Designing a minibinder against a sigma-70 region 3 domain protein

How can a small helical protein cover a hydrophobic patch while satisfying the acidic side chains beside it? That was the problem posed by this site on an RNA polymerase sigma-70 region 3 domain-containing protein from Streptomycetaceae. None of these binders was made or assayed; structures and binding effects alike were predicted.

The target sequence was: MTEPAPELLAAIRRDYHAGEQQPEALAERHGVEGRTVMEALTAVVPMELDIPADEEALASVRQCLAMLLEKDQATAPEQRRGIFELYRELTWRTGRCPVSCRWVWQHITACRAQHASAGPAGPAPYERTWAGAAGLDTAEYVTGLITDAVRDLADLAIEGAMPAADGAELALVSLAAARARIDRALTEIAATGLVSGLTLARMSAFTRIPADELVQQIEDDHRLMEA

The starting minibinder, of 81 residues, was: MPVTREEWLKVLYKAARLIIKAQKDPSYVDEEQFEEIRKLVKKFDDESLASFINEAFANNNPDFPVLRRLLEILREEAEAR

A model of the two together, with the target as the first chain:
């Protein structure tokens, strides 16, 4: 199955961001099915792409990011975009973000530190941070779970004249195992988010998982740890 | 010695569960669970305990009694060292 090009999805998002198109009109304009439009408008945009090879590409990204942060300075502190929201906006504007989310975080942090001494009256709210404990790198642990999930999916490379039912069974088992690893990573991050000050409502919006289901996942993992 | 992932998660999920309950009942307090958390964090080395406090409570939100109580317990343990 052919996946839509990132540039096509970005073009759809740009038209929608301008506020001028209904989803059906977007599908017709871009020559795509409505499913593709809904994917562009509702899916989590890929967060990491290639690291740029040259300074011109990096300078363009820095310029775009500086513009976004300047706009945030004009907004009330509690309405300013978080690091993930800024990364998604950058990816959305470029159609393909040429830097990692970690790179963006580092540069946002540096830019905000520079502006702190020139800030308006009254302190900005605390910016929530993503950090692992010493010896427990949460990002590295989650990456390990994803790596294991990819390994589970490797069994989907089915060779030979396997009956369709047997192939489907193997694929379902492999997909279910990979999904379980991803769900565990998601639950740990949701619990970290709660302790760090995120609300269930906001995390529900991020994940498109109902708040009650997120609670149940955390409660289930808590019970497992109690054993 | 470094804290294990399992030890970290036990504390994390207990804390998250208390916060979930406090969202339903803002006056919620459970001293038995606070003592369980205190016992678990005694196993944390100093760096891991400091990391958990900083990671979990960087957004200093004292409005919930459960959060104030939890932070108090964690800081008391860190000060005992």
């Amino acid at each position: 199955m052919t996946e839509p090009a990132p540039e096509l999805l970005a073009a759809i998002r740009r038209d929608y961001h301008a506020g001028e198109q209904q989803p059906e009109a977007l599908a017709e304009r871009h020559g795509v099915e409505g499913r593709t439009v809904m994917e562009a408008l509702t899916a989590v945009v890929p967060m990491e792409l290639d690291i740029p090879a040259d300074e011109e590409a990096l300078a363009s990204v820095r310029q775009c990011l500086a513009m976004l942060l300047e706009k945030d300075q004009a907004t009330a502190p509690e309405q300013r975009r978080g690091i993930f929201e800024l990364y998604r906006e950058l990816t959305w504007r470029t159609g393909r973000c040429p830097v990692s989310c970690r790179w963006v975080w580092q540069h946002i942090t540096a830019c905000r530190a520079q502006h702190a001494s020139a800030g308006p009256a009254g302190p900005a709210p605390y910016e929530r941070t993503w950090a692992g404990a010493a010896g427990l790198d949460t990002a590295e642990y989650v990456t390990g779970l994803i790596t294991d999930a990819v390994r589970d999916l490797a069994d989907l490379a089915i060779e030979g004249a396997m009956p369709a039912a047997d192939g489907a069974e193997l694929a379902l088992v492999s997909l279910a195992a990979a999904r379980a690893r991803i769900d565990r990573a998601l639950t740990e991050i949701a619990a970290t988010g709660l302790v760090s000050g995120l609300t269930l409502a906001r995390m529900s919006a991020f994940t498109r998982i109902p708040a009650d289901e997120l609670v149940q996942q955390i409660e289930d993992d808590h019970r497992l740890m109690e054993a | 010695m470094p804290v294990t992932r399992e030890e970290w998660l036990k504390v994390l999920y207990k804390a998250a569960r208390l916060i979930i309950k406090a969202q339903k009942d803002p006056s919620y307090v459970d001293e038995e669970q606070f003592e369980e958390i205190r016992k678990l964090v005694k196993k944390f080395d100093d760096e891991s305990l400091a990391s958990f406090i900083n990671e979990a409570f960087a957004n200093n939100n004292p409005d919930f009694p459960v959060l104030r109580r939890l932070l108090e317990i964690l800081r008391e343990e860190a000060e005992a060292r």

In the starting model, the binder's first helix laid nonpolar side chains against target Ala191, Leu194 and Val195, and paired basic ones with target Glu188, Glu219 and Glu226. Its third helix sat near target Ala133 and Val195. Every mutation was made in the binder, on the running best.

Round one changed tyrosine 13 to glutamine and alanine 16 to leucine, and predicted binding deteriorated sharply. In the first helix, Tyr13 had lain against target Ala191, His222 and Met225 and hydrogen-bonded to Asp221, while binder Ala16 met target Ala191. The variant could not be placed reliably. Losing the ring or crowding a small site could each have been responsible.

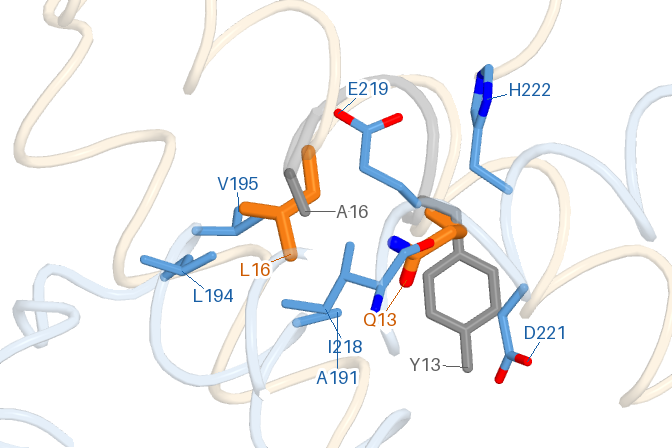
Tyrosine 13 to glutamine and alanine 16 to leucine on the earlier pose, with old side chains gray, new ones orange, and target residues, including Ala191, Asp221 and His222, blue. In every panel, a dashed line is a polar contact in that particular model; the description keeps to bonds found in a majority of the models.

In round two, the variant with arginine 5 to leucine and phenylalanine 57 to tryptophan was predicted to associate far less readily. Arg5, early in the first helix, had touched target Tyr141 and formed a salt bridge with Glu188; Phe57, in the binder's third helix, had met target Val195. Leucine could not keep that bridge, but no dependable pose emerged, and the two effects were inseparable.

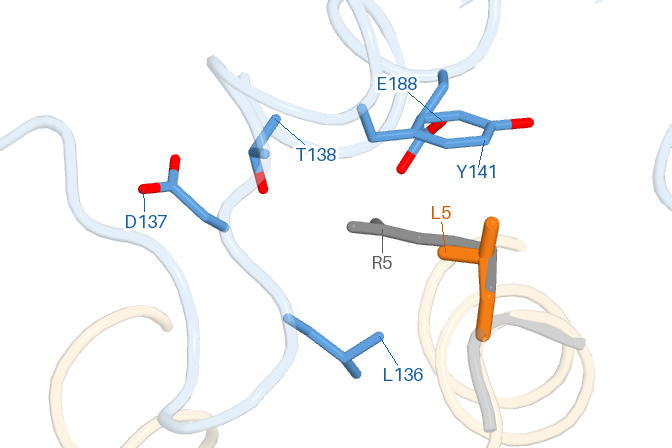
Arginine 5 to leucine on the earlier pose, beside target Tyr141 and Glu188.

Round three, leucine 9 to glutamate with phenylalanine 57 to glutamate, gave a much weaker predicted binder. The old side chains had rested on target Glu188 and Val195, respectively. The new arrangement was uncertain, but one carboxylate may have faced a like charge and the other a nonpolar surface.

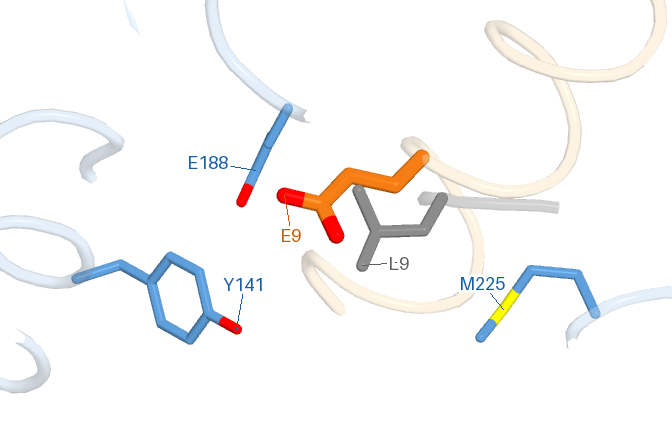
Leucine 9 to glutamate on the earlier pose, near target Glu188 and Met225.

For leucine 9 to isoleucine, in round four, the computed effect was essentially null. Isoleucine kept the contact with target Glu188 and also reached Met225, suggesting that either hydrophobic shape fitted. Leucine stayed.

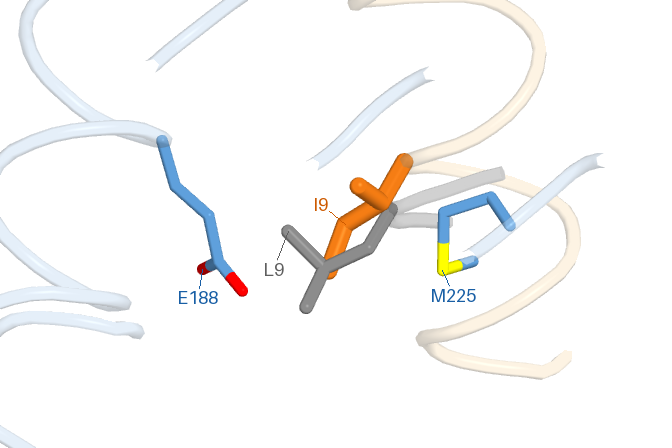
Leucine 9 to isoleucine, with target Glu188 and Met225.

Round five changed serine 51 to leucine, and predicted binding held steady. This third-helix serine had sat against target Ala133, whereas leucine only grazed Gly132 and Ala131. Elsewhere, binder Leu9 gained target Met225 and binder Leu12 gained target Thr192, with no evident net benefit. Serine was retained.

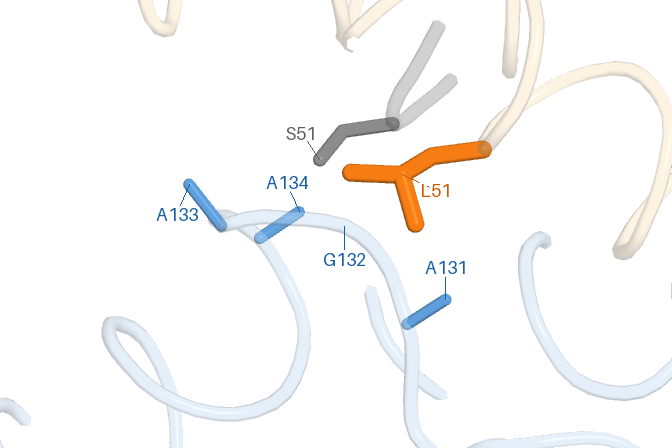
Serine 51 to leucine, beside target Ala131 through Ala134.

With lysine 10 to asparagine and tyrosine 13 to asparagine, in round six, the binder was expected to associate far less readily. Both original side chains had touched target Met225, and the variant had no trustworthy pose. Again a small amide had replaced the broadly engaged ring, which implicated Tyr13 without isolating it.

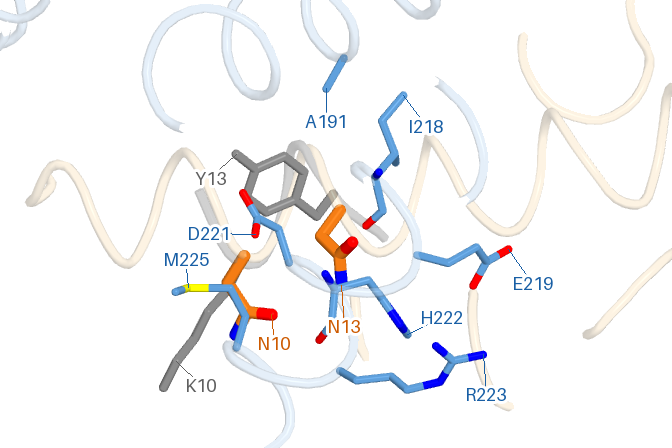
Tyrosine 13 to asparagine and lysine 10 to asparagine on the earlier pose, near target Asp221, His222 and Met225.

Round seven, glutamate 55 to leucine with alanine 58 to serine, produced a stronger predicted binder. In the third helix, Glu55 had touched target Ala131; leucine instead settled against Thr192, Val195 and Ser196. Binder residue 58 traded a glancing contact with target Tyr126 for one with Ser196, and binder Asn59 gained a backbone-to-backbone hydrogen bond with that serine. Covering nonpolar surface plausibly helped, though neither mutation was tested alone. Both were carried forward.

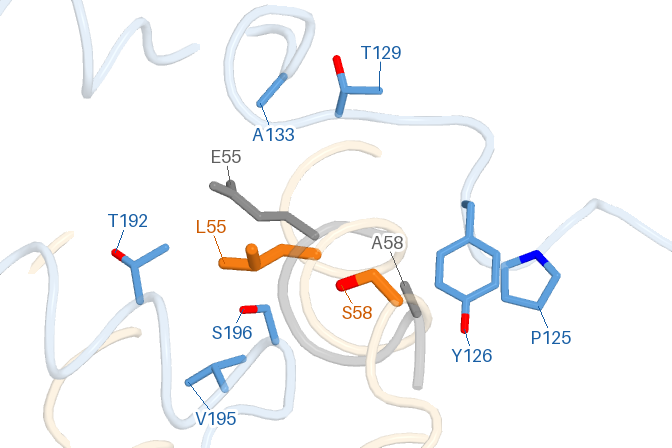
Glutamate 55 to leucine and alanine 58 to serine, with target Tyr126, Thr192, Val195 and Ser196.

In round eight, the computed effect of phenylalanine 57 to lysine was favorable. By then the ring had no persistent target contact, and lysine merely brushed target Arg128, so the contacts did not explain the gain. Lys57 joined the running best.

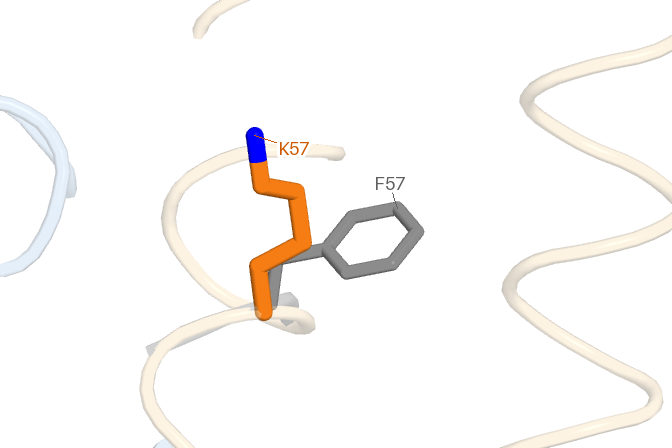
Phenylalanine 57 to lysine, with the old binder overlaid on the new pose and no target residue near enough to draw.

Round nine changed arginine 5 to isoleucine and asparagine 60 to glutamate, and predicted binding deteriorated. Isoleucine kept arginine's contact with target Tyr141 and added Asp137, while binder loop position 60 had no lasting contact either way. Both mutations made the binder more negative, perhaps a liability against this acidic surface.

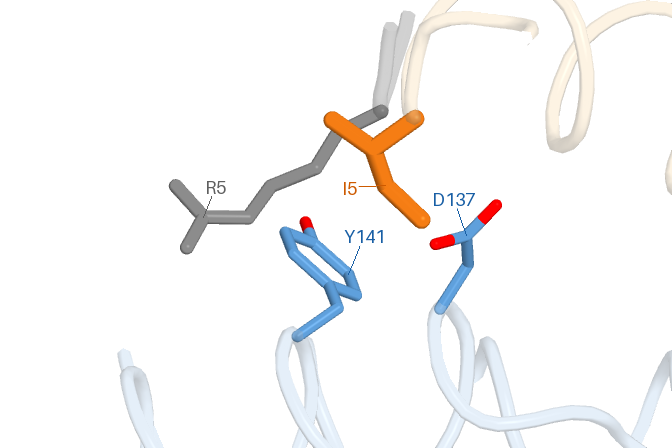
Arginine 5 to isoleucine, with target Asp137 and Tyr141.

In round ten, the variant with glutamate 6 to lysine and leucine 55 to lysine was modelled as associating far less readily. Binder Lys6 rested on target Met225, which glutamate had only skimmed. Binder Lys55 hydrogen-bonded to the backbone of target Ala134 but gave up leucine's contacts with Val195 and Ser196. The binder also lost its Asn59 backbone bond and the contact of its Ala16 with target Leu194. Position 55 seemed to prefer a nonpolar side chain, although Lys6 may have contributed.

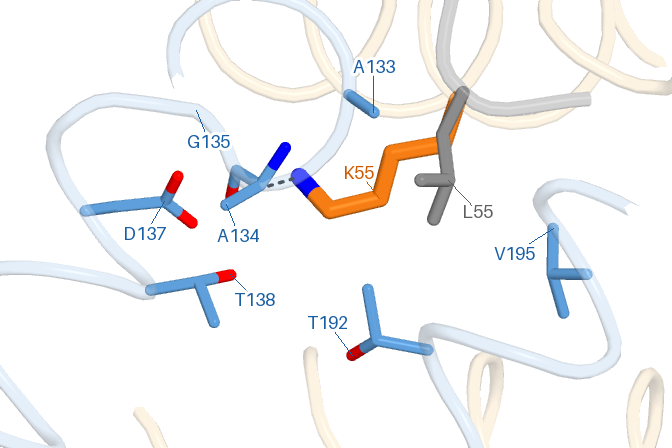
Leucine 55 to lysine, among target Ala133, Ala134, Thr192 and Val195.

Round eleven, arginine 17 to lysine with asparagine 54 to lysine, yielded a weaker predicted binder. In the first helix, Lys17 kept arginine's hydrogen bond to target His222 but lost the salt bridge to Glu219. In the third, position 54 left target Glu127 and only grazed Gly132 and Ala133. The binder's Asn59 backbone bond also disappeared, despite new contacts elsewhere. Positive charge alone may have been no substitute for arginine's reach.

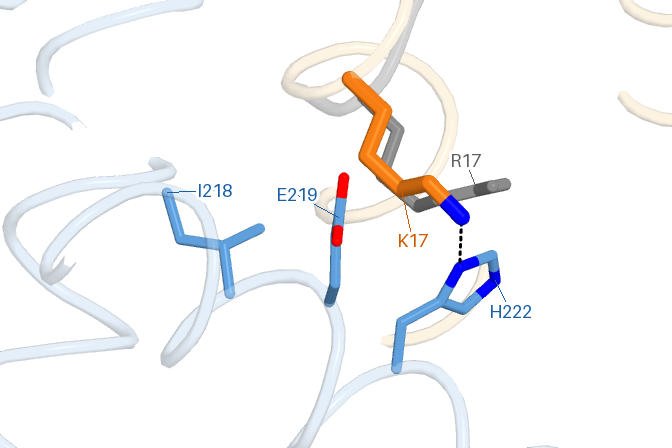
Arginine 17 to lysine, with target Ile218, Glu219 and His222.

For isoleucine 19 to methionine with phenylalanine 34 to leucine, in round twelve, the predicted effect was favorable. First-helix position 19 shifted from target Val195 to Leu194, while second-helix position 34 made no steady target contact before or after. Binder Gln23 gained hydrogen bonds to the backbones of target Leu198 and Leu200 and touched Thr199. Flexible methionine or altered internal packing might have reseated the helix. Both mutations were kept.

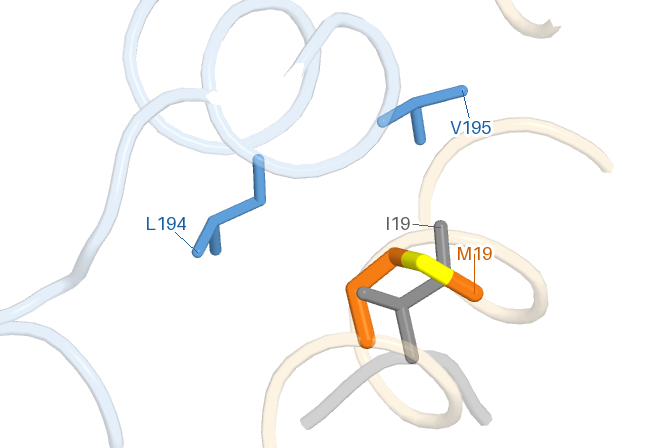
Isoleucine 19 to methionine, beside target Leu194 and Val195.

Round thirteen changed methionine 19 to isoleucine and asparagine 54 to valine, and modelled binding declined. Isoleucine still reached target Leu194. Valine, however, lost asparagine's contacts with target Glu127, Gly132 and Ala133, including a hydrogen bond to the Gly132 backbone. The missing amide was the likelier cause, though an unproven one.

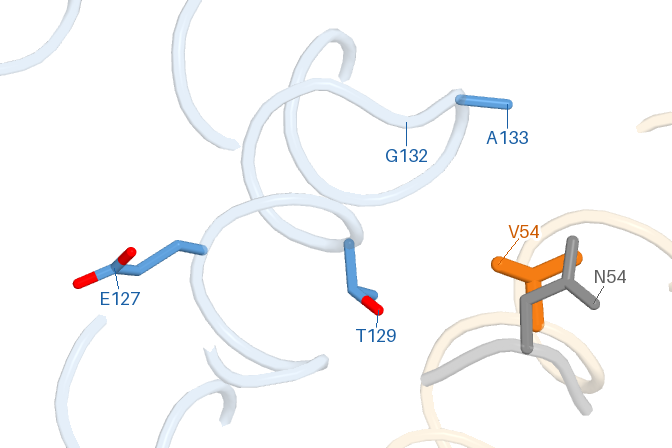
Asparagine 54 to valine, near target Glu127, Gly132 and Ala133.

With leucine 12 to phenylalanine, in round fourteen, the binder was predicted to associate far less readily. This first-helix leucine had fitted against target Ala191; the ring met Thr192 instead, and binder Asn59 lost its backbone bond. The extra bulk probably disturbed a close fit.

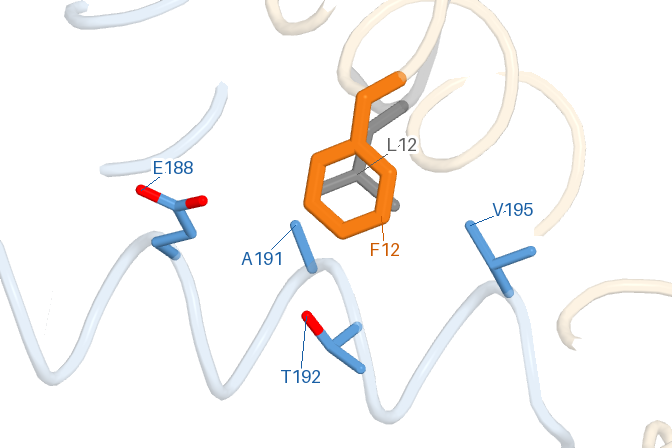
Leucine 12 to phenylalanine, with target Ala191, Thr192 and Val195.

Round fifteen, arginine 17 to aspartate, gave a far weaker predicted binder. Aspartate still touched target His222 but no longer hydrogen-bonded to it, and put a negative charge beside target Glu219, where the salt bridge had been. The binder's Asn59 backbone bond went too. Exchanging attraction for repulsion likely accounted for much of the loss.

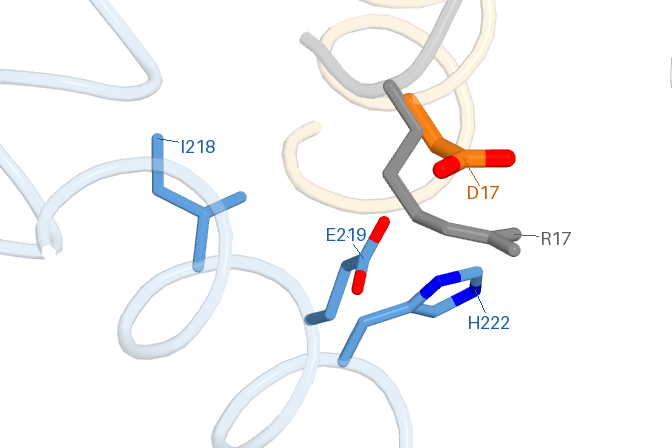
Arginine 17 to aspartate, beside target Glu219 and His222.

The best design overall came from round twelve and was predicted to bind far better than the start. It carried isoleucine 19 to methionine, phenylalanine 34 to leucine, glutamate 55 to leucine, phenylalanine 57 to lysine and alanine 58 to serine.

Its sequence was: MPVTREEWLKVLYKAARLMIKAQKDPSYVDEEQLEEIRKLVKKFDDESLASFINLAKSNNNPDFPVLRRLLEILREEAEAR

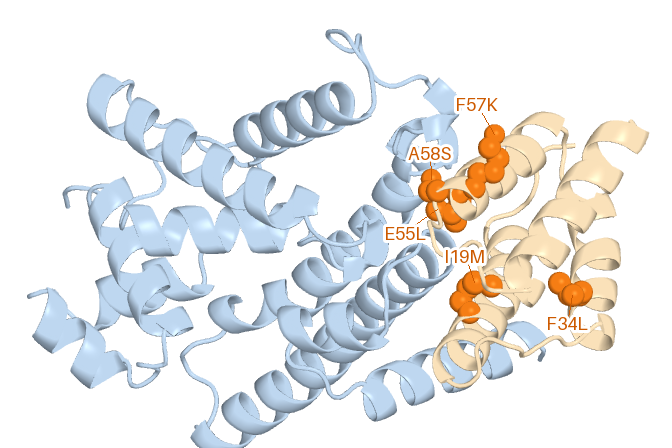
The final complex, with the target pale blue, the binder pale orange, and side chains differing from the start as orange spheres.

What, then, did this target want? The predictions favored a first helix with Leu12 and a small Ala16 over target Ala191, Met19 and Ile20 against target Leu194, and leucine or isoleucine at position 9. Alongside, they favored binder Tyr13 reaching target Asp221 and binder Arg17 pairing with target Glu219, with binder Arg5 and Lys14 meeting other glutamates. They also favored a nonpolar Leu55 against target Val195, and hydrogen bonds from binder Gln23, Asn54 and Asn59 to the target's backbone.

Single mutations argued for lysine over phenylalanine at binder position 57, and against a bulky ring at 12 or an acid at 17. Paired mutations suggested, less firmly, avoiding small amides at 13, an acid at 9, charge at 55, and the loss of Arg5 or Asn54.